Student: A tryptophan sits on a strand of this target, beside a helix rich in charged residues. The protein is a GNAT family acetyltransferase from Methylobacterium.

Its sequence is: MTASTITISTEADAAAKIVEDGLNAFNALHNGPDPTKPVWFICRDDQGTVLGGLQGFIQWDWFAIAMLWVREEHRGQGIGTRLLTEAEQEARKRGCIKFRLGTMTFQAPEFYKRFGYVEIGRMDDLPPGHSYIWMTKILPA

The starting minibinder, 63 residues long, is: SIEGLEKLFTITIIFYDDDGDYTVIEITMYRISDDRYLLLRQYYDKNGNLIDVEIEEIYKEIN

Predicted starting complex, target first:
């Protein structure tokens, strides 16, 4: 009888795909194929210079904001507002009425609060001395 | 452009989806008054064809 050995490693190339595919197949039994669609909104000036951007994901009737960043020298000029508003408008056209994000407390939680996002939870000391907070915004159906 | 209104800025936002297609949104904001603005959106497909136009009035909230 040969004893079984469990090996744990930090490398996950092909093995990571097997694990991911297994989870995706399991999840599909409950919610159908993963409909997640990544989208980008890139703001440029008339010279083509990238001024900032927003990355989001459309997932059922949720829109997740993964990144929002504006060049430091261009902040305070409404670019972040335009990126967020345009992303929310496009997500609504595609059926999203629920919006979510995570942000660290030193980033811009007050910015999102001005647009109707509310904190629903947080983890302290992520990073050390700060907090990571989750925020949502739910529009009427 | 909209005649008689102060143009504040023109920027382009490019919306990319995951299949390599994209839409160009040219956004021009005009001031109507101290707390009222007009936003013009012109949508172009990747071939440069104008495919939609939207106009929205925006207010600063006072609280």
């Amino acid at each position: 009888m040969t004893a079984s050995t469990i090996t744990i490693s930090t490398e996950a190339d092909a093995a990571a795909k097997i694990v991911e595919d297994g989870l995706n197949a399991f999840n599909a039994l409950h919610n159908g194929p993963d409909p997640t669609k990544p989208v980008w909104f890139i703001c440029r000036d008339d010279q083509g210079t990238v001024l900032g951007g927003l990355q989001g994901f459309i997932q059922w009737d949720w829109f997740a904001i993964a990144m929002l960043w504006v060049r430091e020298e261009h902040r305070g000029q409404g670019i972040g507002t335009r990126l967020l508003t345009e992303a929310e408008q496009e997500a609504r056209k595609r059926g999203c009425i629920k919006f979510r994000l995570g942000t660290m407390t030193f980033q811009a939680p007050e910015f999102y609060k001005r647009f109707g996002y509310v904190e629903i939870g947080r983890m302290d000391d992520l990073p050390p001395g700060h907090s990571y907070i989750w925020m949502t915004k739910i529009l009427p159906a | 452009s909209i005649e008689g209104l102060e143009k504040l800025f023109t920027i382009t936002i490019i919306f990319y989806d995951d299949d390599g297609d994209y839409t160009v949104i040219e956004i021009t904001m005009y001031r109507i008054s101290d707390d009222r603005y007009l936003l013009l959106r012109q949508y172009y497909d990747k071939n440069g064809n104008l495919i939609d136009v939207e106009i929205e009035e925006i207010y600063k909230e006072i609280n």

Tutor: That is target Trp40, and the helix carries Arg82, Glu86, Glu90, Lys93 and Arg94. All the structures and outcomes we discuss are computed predictions, plausible but untested by experiment. Each step mutates the best binder so far, called the reference.

Student: Binder Phe15, in a loop, rests against target Val39, Phe41, Glu90 and Arg94. Would Phe15Thr disrupt binding?

Tutor: Yes, predicted binding suffers, and no reliable pose emerges. In this setting, a small threonine probably cannot replace the surface the ring covers.

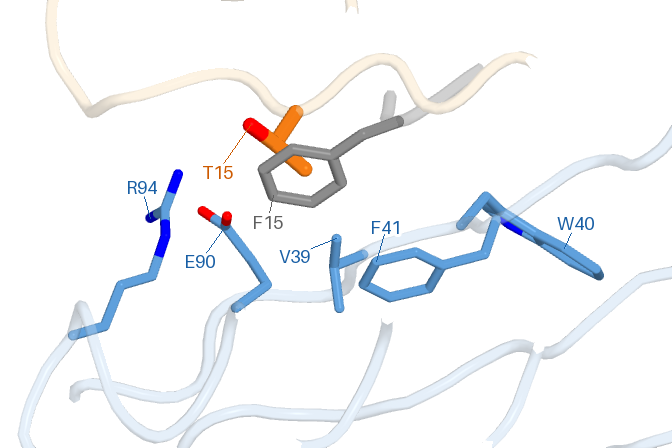
Phe15Thr near target Val39, Phe41, Glu90 and Arg94, with the old side chain gray, the new one orange and target residues blue. Only one of the repeated predictions is pictured each time, with dashes for its possible hydrogen bonds; the text counts only contacts that most of the models share.

Student: Binder Phe9 lies against target Arg82, which binder Ile58 grazes, while Tyr16 has no steady partner. What does Phe9Tyr + Tyr16Arg + Ile58Val do to the strength of the complex?

Tutor: Nothing notable is predicted. Tyr9 adds target Cys43 and Ile79, Arg16 brushes target Lys37, and Val58 still grazes Arg82, which binder Met29 now meets. Extra contacts need not mean a better design, and the reference stays.

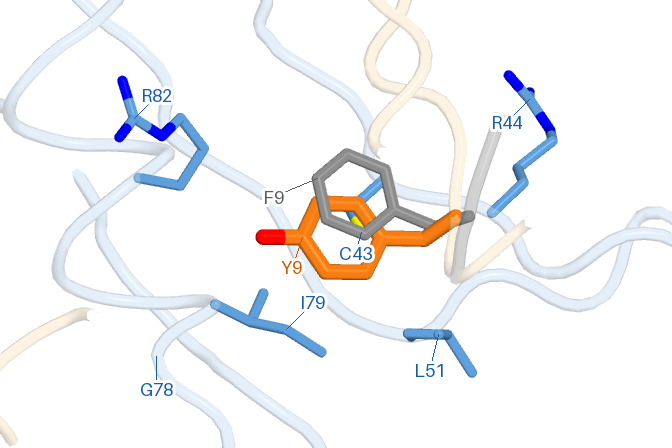
Phe9Tyr beside target Cys43, Ile79 and Arg82.

Student: Binder Tyr43, on the third strand, hydrogen-bonds to target Lys93. True or false: Tyr43His strengthens binding.

Tutor: False; modelled binding is essentially unchanged. His43 only skims target Glu86 and Lys93. The pose shifts, parting binder Phe9 from target Arg82, but a new backbone bond between binder Asp18 and target Pro38 may compensate.

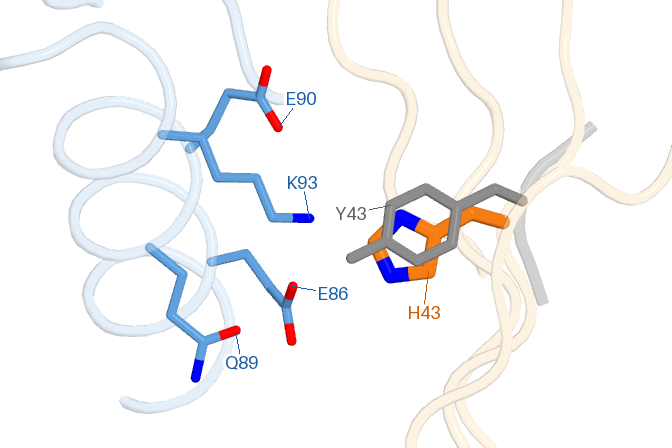
Tyr43His near target Glu86 and Lys93.

Student: Ile62, in the binder's tail, has no lasting target contact. Would Ile62Asp count as affinity-maturing?

Tutor: No, it erodes predicted affinity and leaves the pose uncertain. The contacts do not explain why.

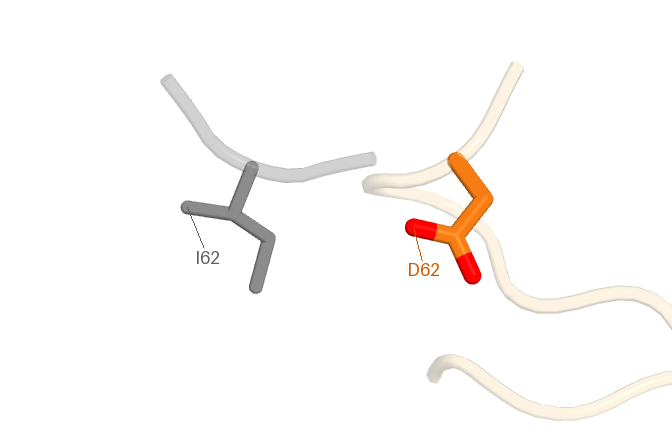
Ile62Asp, with no target residue close enough to draw.

Student: Ile14, on the binder's first strand, just brushes target Trp40. Would Ile14Pro disrupt binding?

Tutor: Yes, severely, in the prediction, with no dependable pose. Proline lacks a backbone NH and fits strands poorly, so it probably distorts this edge of the binder.

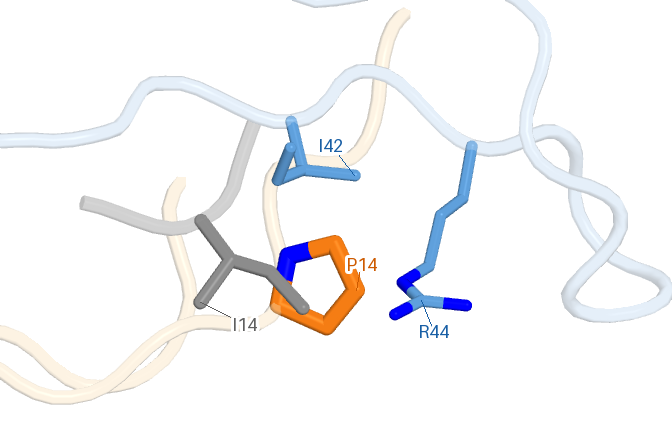
Ile14Pro near target Ile42 and Arg44.

Student: Binder Ile11 touches target Cys43 and Arg82, Phe15 covers the patch around target Phe41, and Ile27 meets target Glu86. What does Ile11Tyr + Phe15Trp + Ile27Lys do to the complex?

Tutor: It is predicted to weaken it greatly, leaving no clear placement. Two larger rings may crowd the interface, though no single mutation can be blamed.

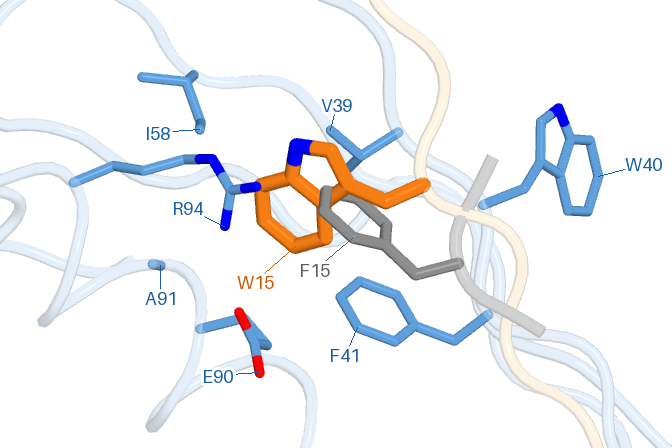
Phe15Trp among target Val39, Phe41, Glu90 and Arg94.

Student: Back to binder Phe15, against target Val39, Phe41, Glu90 and Arg94. True or false: Phe15Arg strengthens binding.

Tutor: True, predicted binding improves, and this becomes the reference. Arg15 still lies on Val39 and Phe41 and adds a salt bridge to Glu90, despite the like charge of Arg94 nearby. Its long stem and charged tip seem to suit this partly greasy, partly acidic patch. Binder Tyr16 and Asp17 also engage target Arg44 and Arg94, respectively, though some packing on target Cys43 and Arg82 goes.

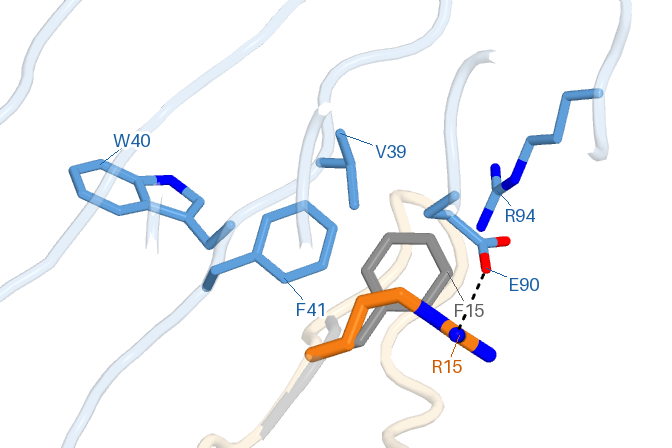
Phe15Arg with target Val39, Phe41, Glu90 and Arg94.

Student: Here binder Phe9 and Glu61 lack steady contacts, and Ile27 leans on target Glu86. Would Phe9Tyr + Ile27Val + Glu61Asp mature affinity?

Tutor: No, computed affinity falls. Tyr9 reaches target Cys43, Ile79 and Arg82, and Val27 keeps Glu86. The pose shifts, however: target Arg44 trades its backbone partner from binder Thr12 to Thr10, and binder Ile13 leaves Cys43 and Arg82. That rearrangement may cost more than it gains.

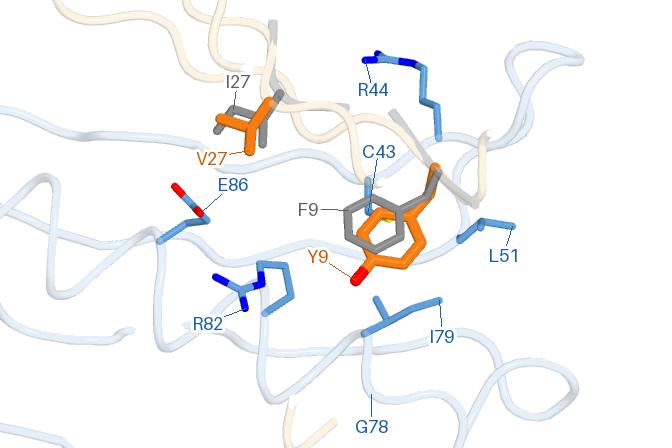
Phe9Tyr and Ile27Val with target Cys43, Ile79, Arg82 and Glu86.

Student: Binder Ile14 now pairs its backbone with target Ile42 and rests on target Arg44. With positions 9 and 27 starting as before, would Phe9Tyr + Ile14Tyr + Ile27Val disrupt binding?

Tutor: No, it enhances predicted binding, and all three mutations enter the reference. Tyr9 hydrogen-bonds to target Arg82, while Tyr14 and Val27 keep their predecessors' contacts. Binder Ile11 gains target Ile79, and Leu39 regains Arg82. Comparison with the previous step suggests Tyr14 helps, perhaps by laying its ring against Arg44, but Glu61Asp is also absent.

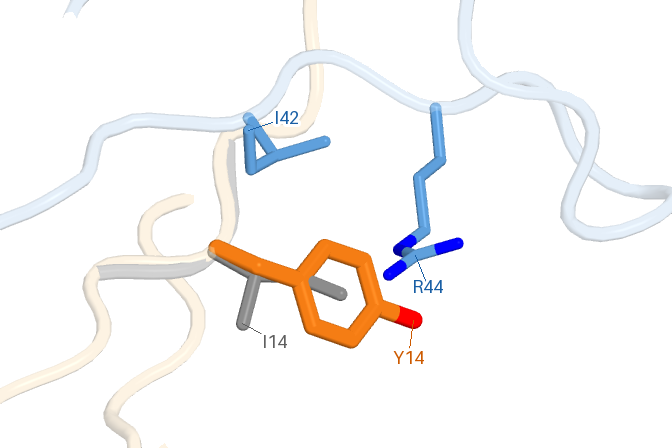
Ile14Tyr beside target Ile42 and Arg44.

Student: Binder Ile13 nestles among target Phe41, Cys43, Arg82, Leu83 and Glu86. Tyr14 holds target Ile42 and Arg44, and Arg15 bridges to target Glu90. What does Ile13Val + Tyr14Arg + Arg15Lys do to the complex?

Tutor: It weakens the modelled complex sharply, and no trustworthy pose remains. Valine fills less space, Arg14 may repel Arg44, and lysine has a shorter reach, but these possible causes cannot be separated.

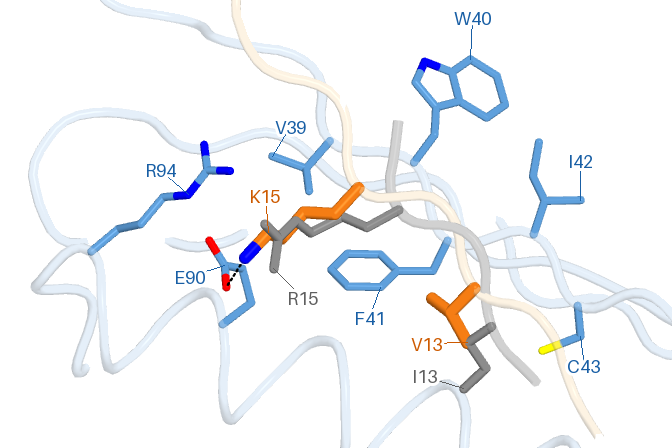
Arg15Lys and Ile13Val near target Phe41, Cys43 and Glu90.

Student: Besides Tyr14 on the target strand, binder Leu39 contacts target Arg82, and Asn63 grazes target Thr81 and Arg114. True or false: Tyr14Gln + Leu39Gln + Asn63Ser strengthens binding.

Tutor: False; predicted binding gets far weaker, with no settled pose. Swapping two packing side chains for polar glutamines is a plausible cause.

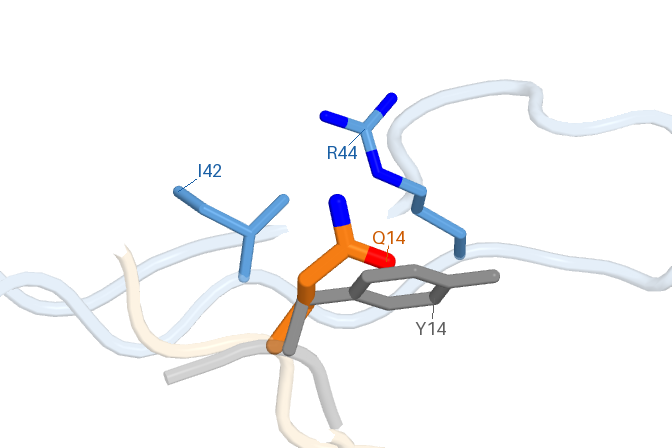
Tyr14Gln near target Ile42 and Arg44.

Student: Binder Arg15 has its bridge to target Glu90, Gly20 has no steady partner, and Ile62 now touches target Phe115. Would Arg15Thr + Gly20Leu + Ile62Asp be affinity-maturing?

Tutor: Yes, predicted affinity matures, making this the reference. Thr15 hydrogen-bonds to target Arg94, Leu20 lies against target Lys93 and Arg94, and Asp62 has no stable contact. The first strand slides, pairing binder Thr10 with target Arg44 and Tyr14 with target Trp40. Thr15 and Asp62 each hurt the starting design, so context matters. Leucine on the carbon stems of those basic residues may help, though its effect is not isolated.

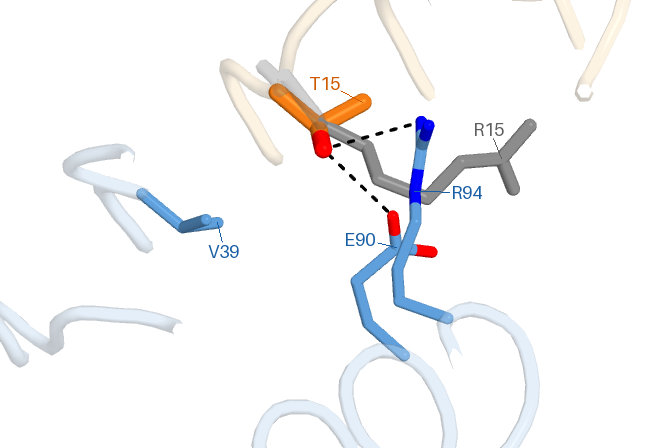
Arg15Thr with target Val39, Glu90 and Arg94.

Student: The side chain of binder Tyr14 now lies over target Trp40 and Ile42 and hydrogen-bonds to Arg44. Would Tyr14Ile disrupt binding?

Tutor: Yes, binding is expected to weaken. Ile14 keeps only the backbone bond to Trp40, which suggests that the ring and its hydroxyl contribute beyond strand pairing.

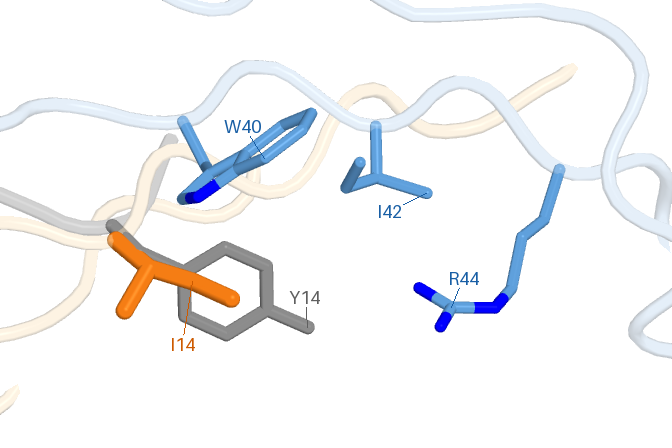
Tyr14Ile beside target Trp40, Ile42 and Arg44.

Student: Binder Asp35, Tyr59 and Glu61 make no steady target contact. What does Asp35Glu + Tyr59Asp + Glu61Asp do to the strength of the complex?

Tutor: Nothing notable, as computed. The replacements also stay off the target, which probably explains the tolerance.

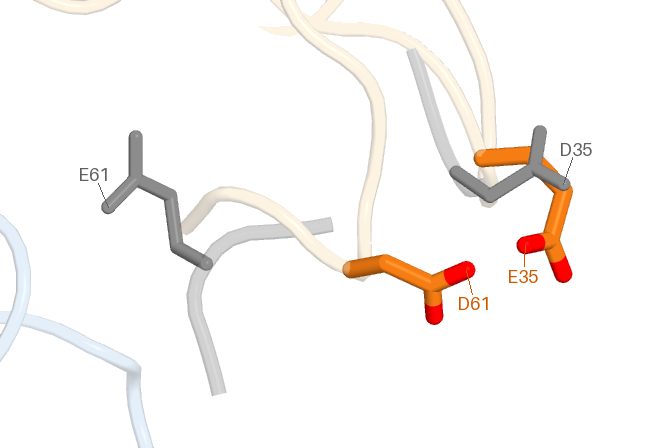
Glu61Asp and Asp35Glu, with no target residue near enough to show.

Student: Binder Tyr37, on the third strand, also lacks a target partner. True or false: Tyr37Phe strengthens binding.

Tutor: False; predicted binding is about the same. Phe37 finds no partner either, so the hydroxyl seems dispensable.

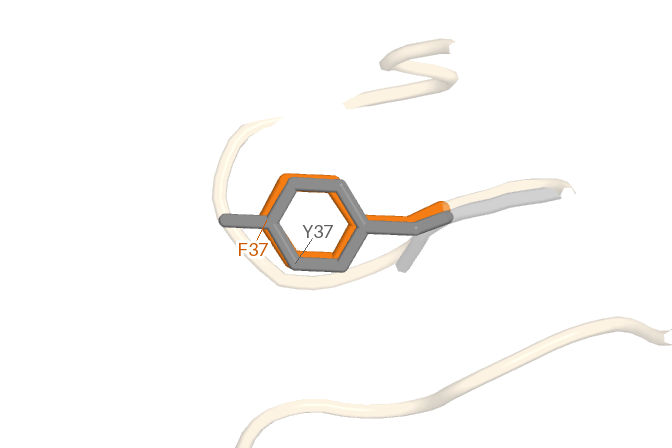
Tyr37Phe, with no target residue within drawing range.

Student: Would Glu61Asp alone, at that loop position off the interface, mature affinity?

Tutor: No, modelled affinity stays flat. Asp61 keeps the charge and remains unengaged, so the target presumably sees little difference.

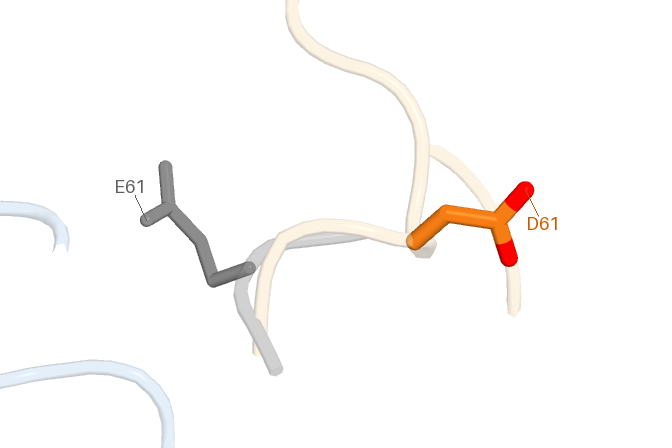
Glu61Asp, with no target residue close enough to appear.

Student: Would Tyr14Lys, replacing the binder's ring on target Trp40, Ile42 and Arg44, disrupt binding?

Tutor: Yes, predicted binding drops. Lys14 retains just the backbone bond to Trp40, although binder Thr15 gains target Val39. Since neutral isoleucine also loses here, the missing tyrosine contacts are a likelier cause than charge alone.

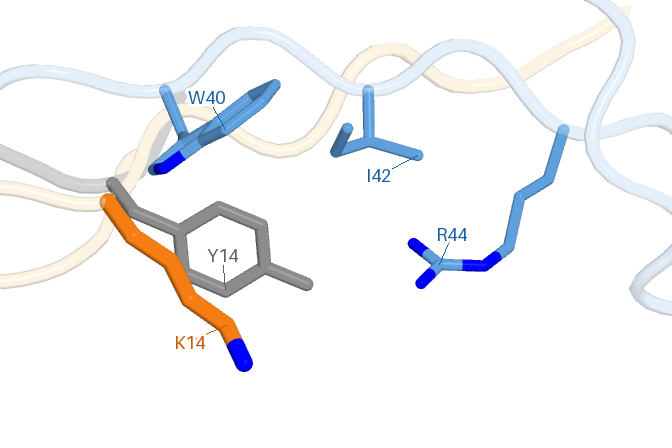
Tyr14Lys beside target Trp40, Ile42 and Arg44.

Student: Binder Ile13 sits on target Phe41, Leu20 covers target Lys93 and Arg94, and Glu61 is free. What does Ile13Thr + Leu20Glu + Glu61Val do to the complex?

Tutor: It greatly weakens it, by prediction. Thr13 keeps Phe41 and hydrogen-bonds to the backbone of target Trp40, but Glu20 and Val61 hold nothing steadily. Binder Tyr14 loses its backbone bond and its packing against Trp40 and Ile42. Threonine may compete with strand pairing while the loop loses its hydrophobic grip.

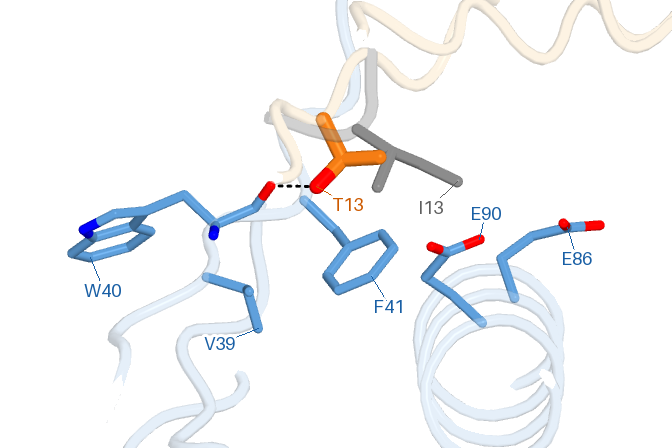
Ile13Thr near target Trp40 and Phe41.

Student: Binder Gln42, on the third strand, has no regular target contact. True or false: Gln42Lys strengthens binding.

Tutor: False; computed binding is essentially unchanged. Lys42 stays off the target too. Binder Leu39 loses target Arg82, apparently at little cost.

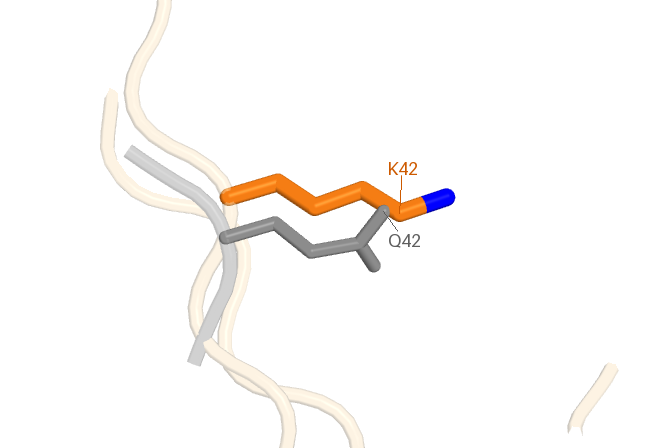
Gln42Lys, with no target residue near enough to draw.

Student: Which design comes out best overall?

Tutor: The reference carrying Phe9Tyr + Ile14Tyr + Phe15Thr + Gly20Leu + Ile27Val + Ile62Asp. It is predicted to be far better than the start, with a confidently modelled interface.

Its sequence is: SIEGLEKLYTITIYTYDDDLDYTVIEVTMYRISDDRYLLLRQYYDKNGNLIDVEIEEIYKEDN

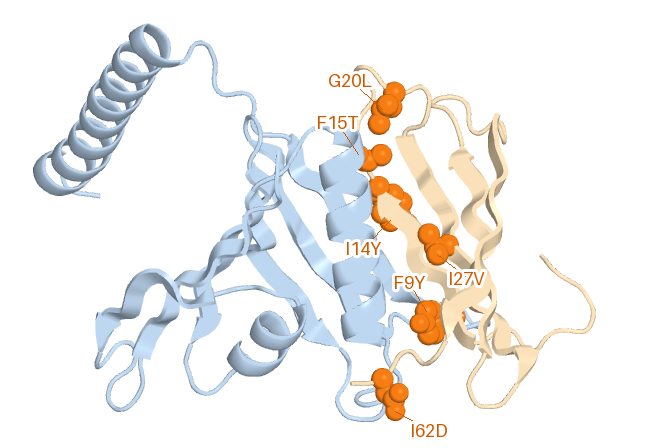
The whole final complex, with the target pale blue, the binder pale orange and side chains that differ from the start as orange spheres.

Student: So what does this target want from a binder?

Tutor: The predictions favor an edge strand whose positions 10, 12 and 14 pair with the backbones of target Arg44, Ile42 and Trp40. Tyrosine is preferred at 14, where it both packs and hydrogen-bonds. Binder Tyr9, Ile11 and Ile13 supply largely hydrophobic cover for target Phe41, Cys43, Ile79, Leu83 and the stem of Arg82.

Along the helix, they favor packing mixed with polar bonds. Binder Thr15, Tyr16 and Leu20 gather around target Arg94, and binder Tyr22 and Tyr43 hydrogen-bond to target Glu90 and Lys93. Binder Val27 rests on target Glu86, which forms a salt bridge with binder Arg41.

They argue against proline in the pairing strand, giving up Tyr14, and making positions 13 and 20 polar together. The best side chain at 15 appears to depend on its neighbors and the pose, and mutations away from the interface mostly offer little.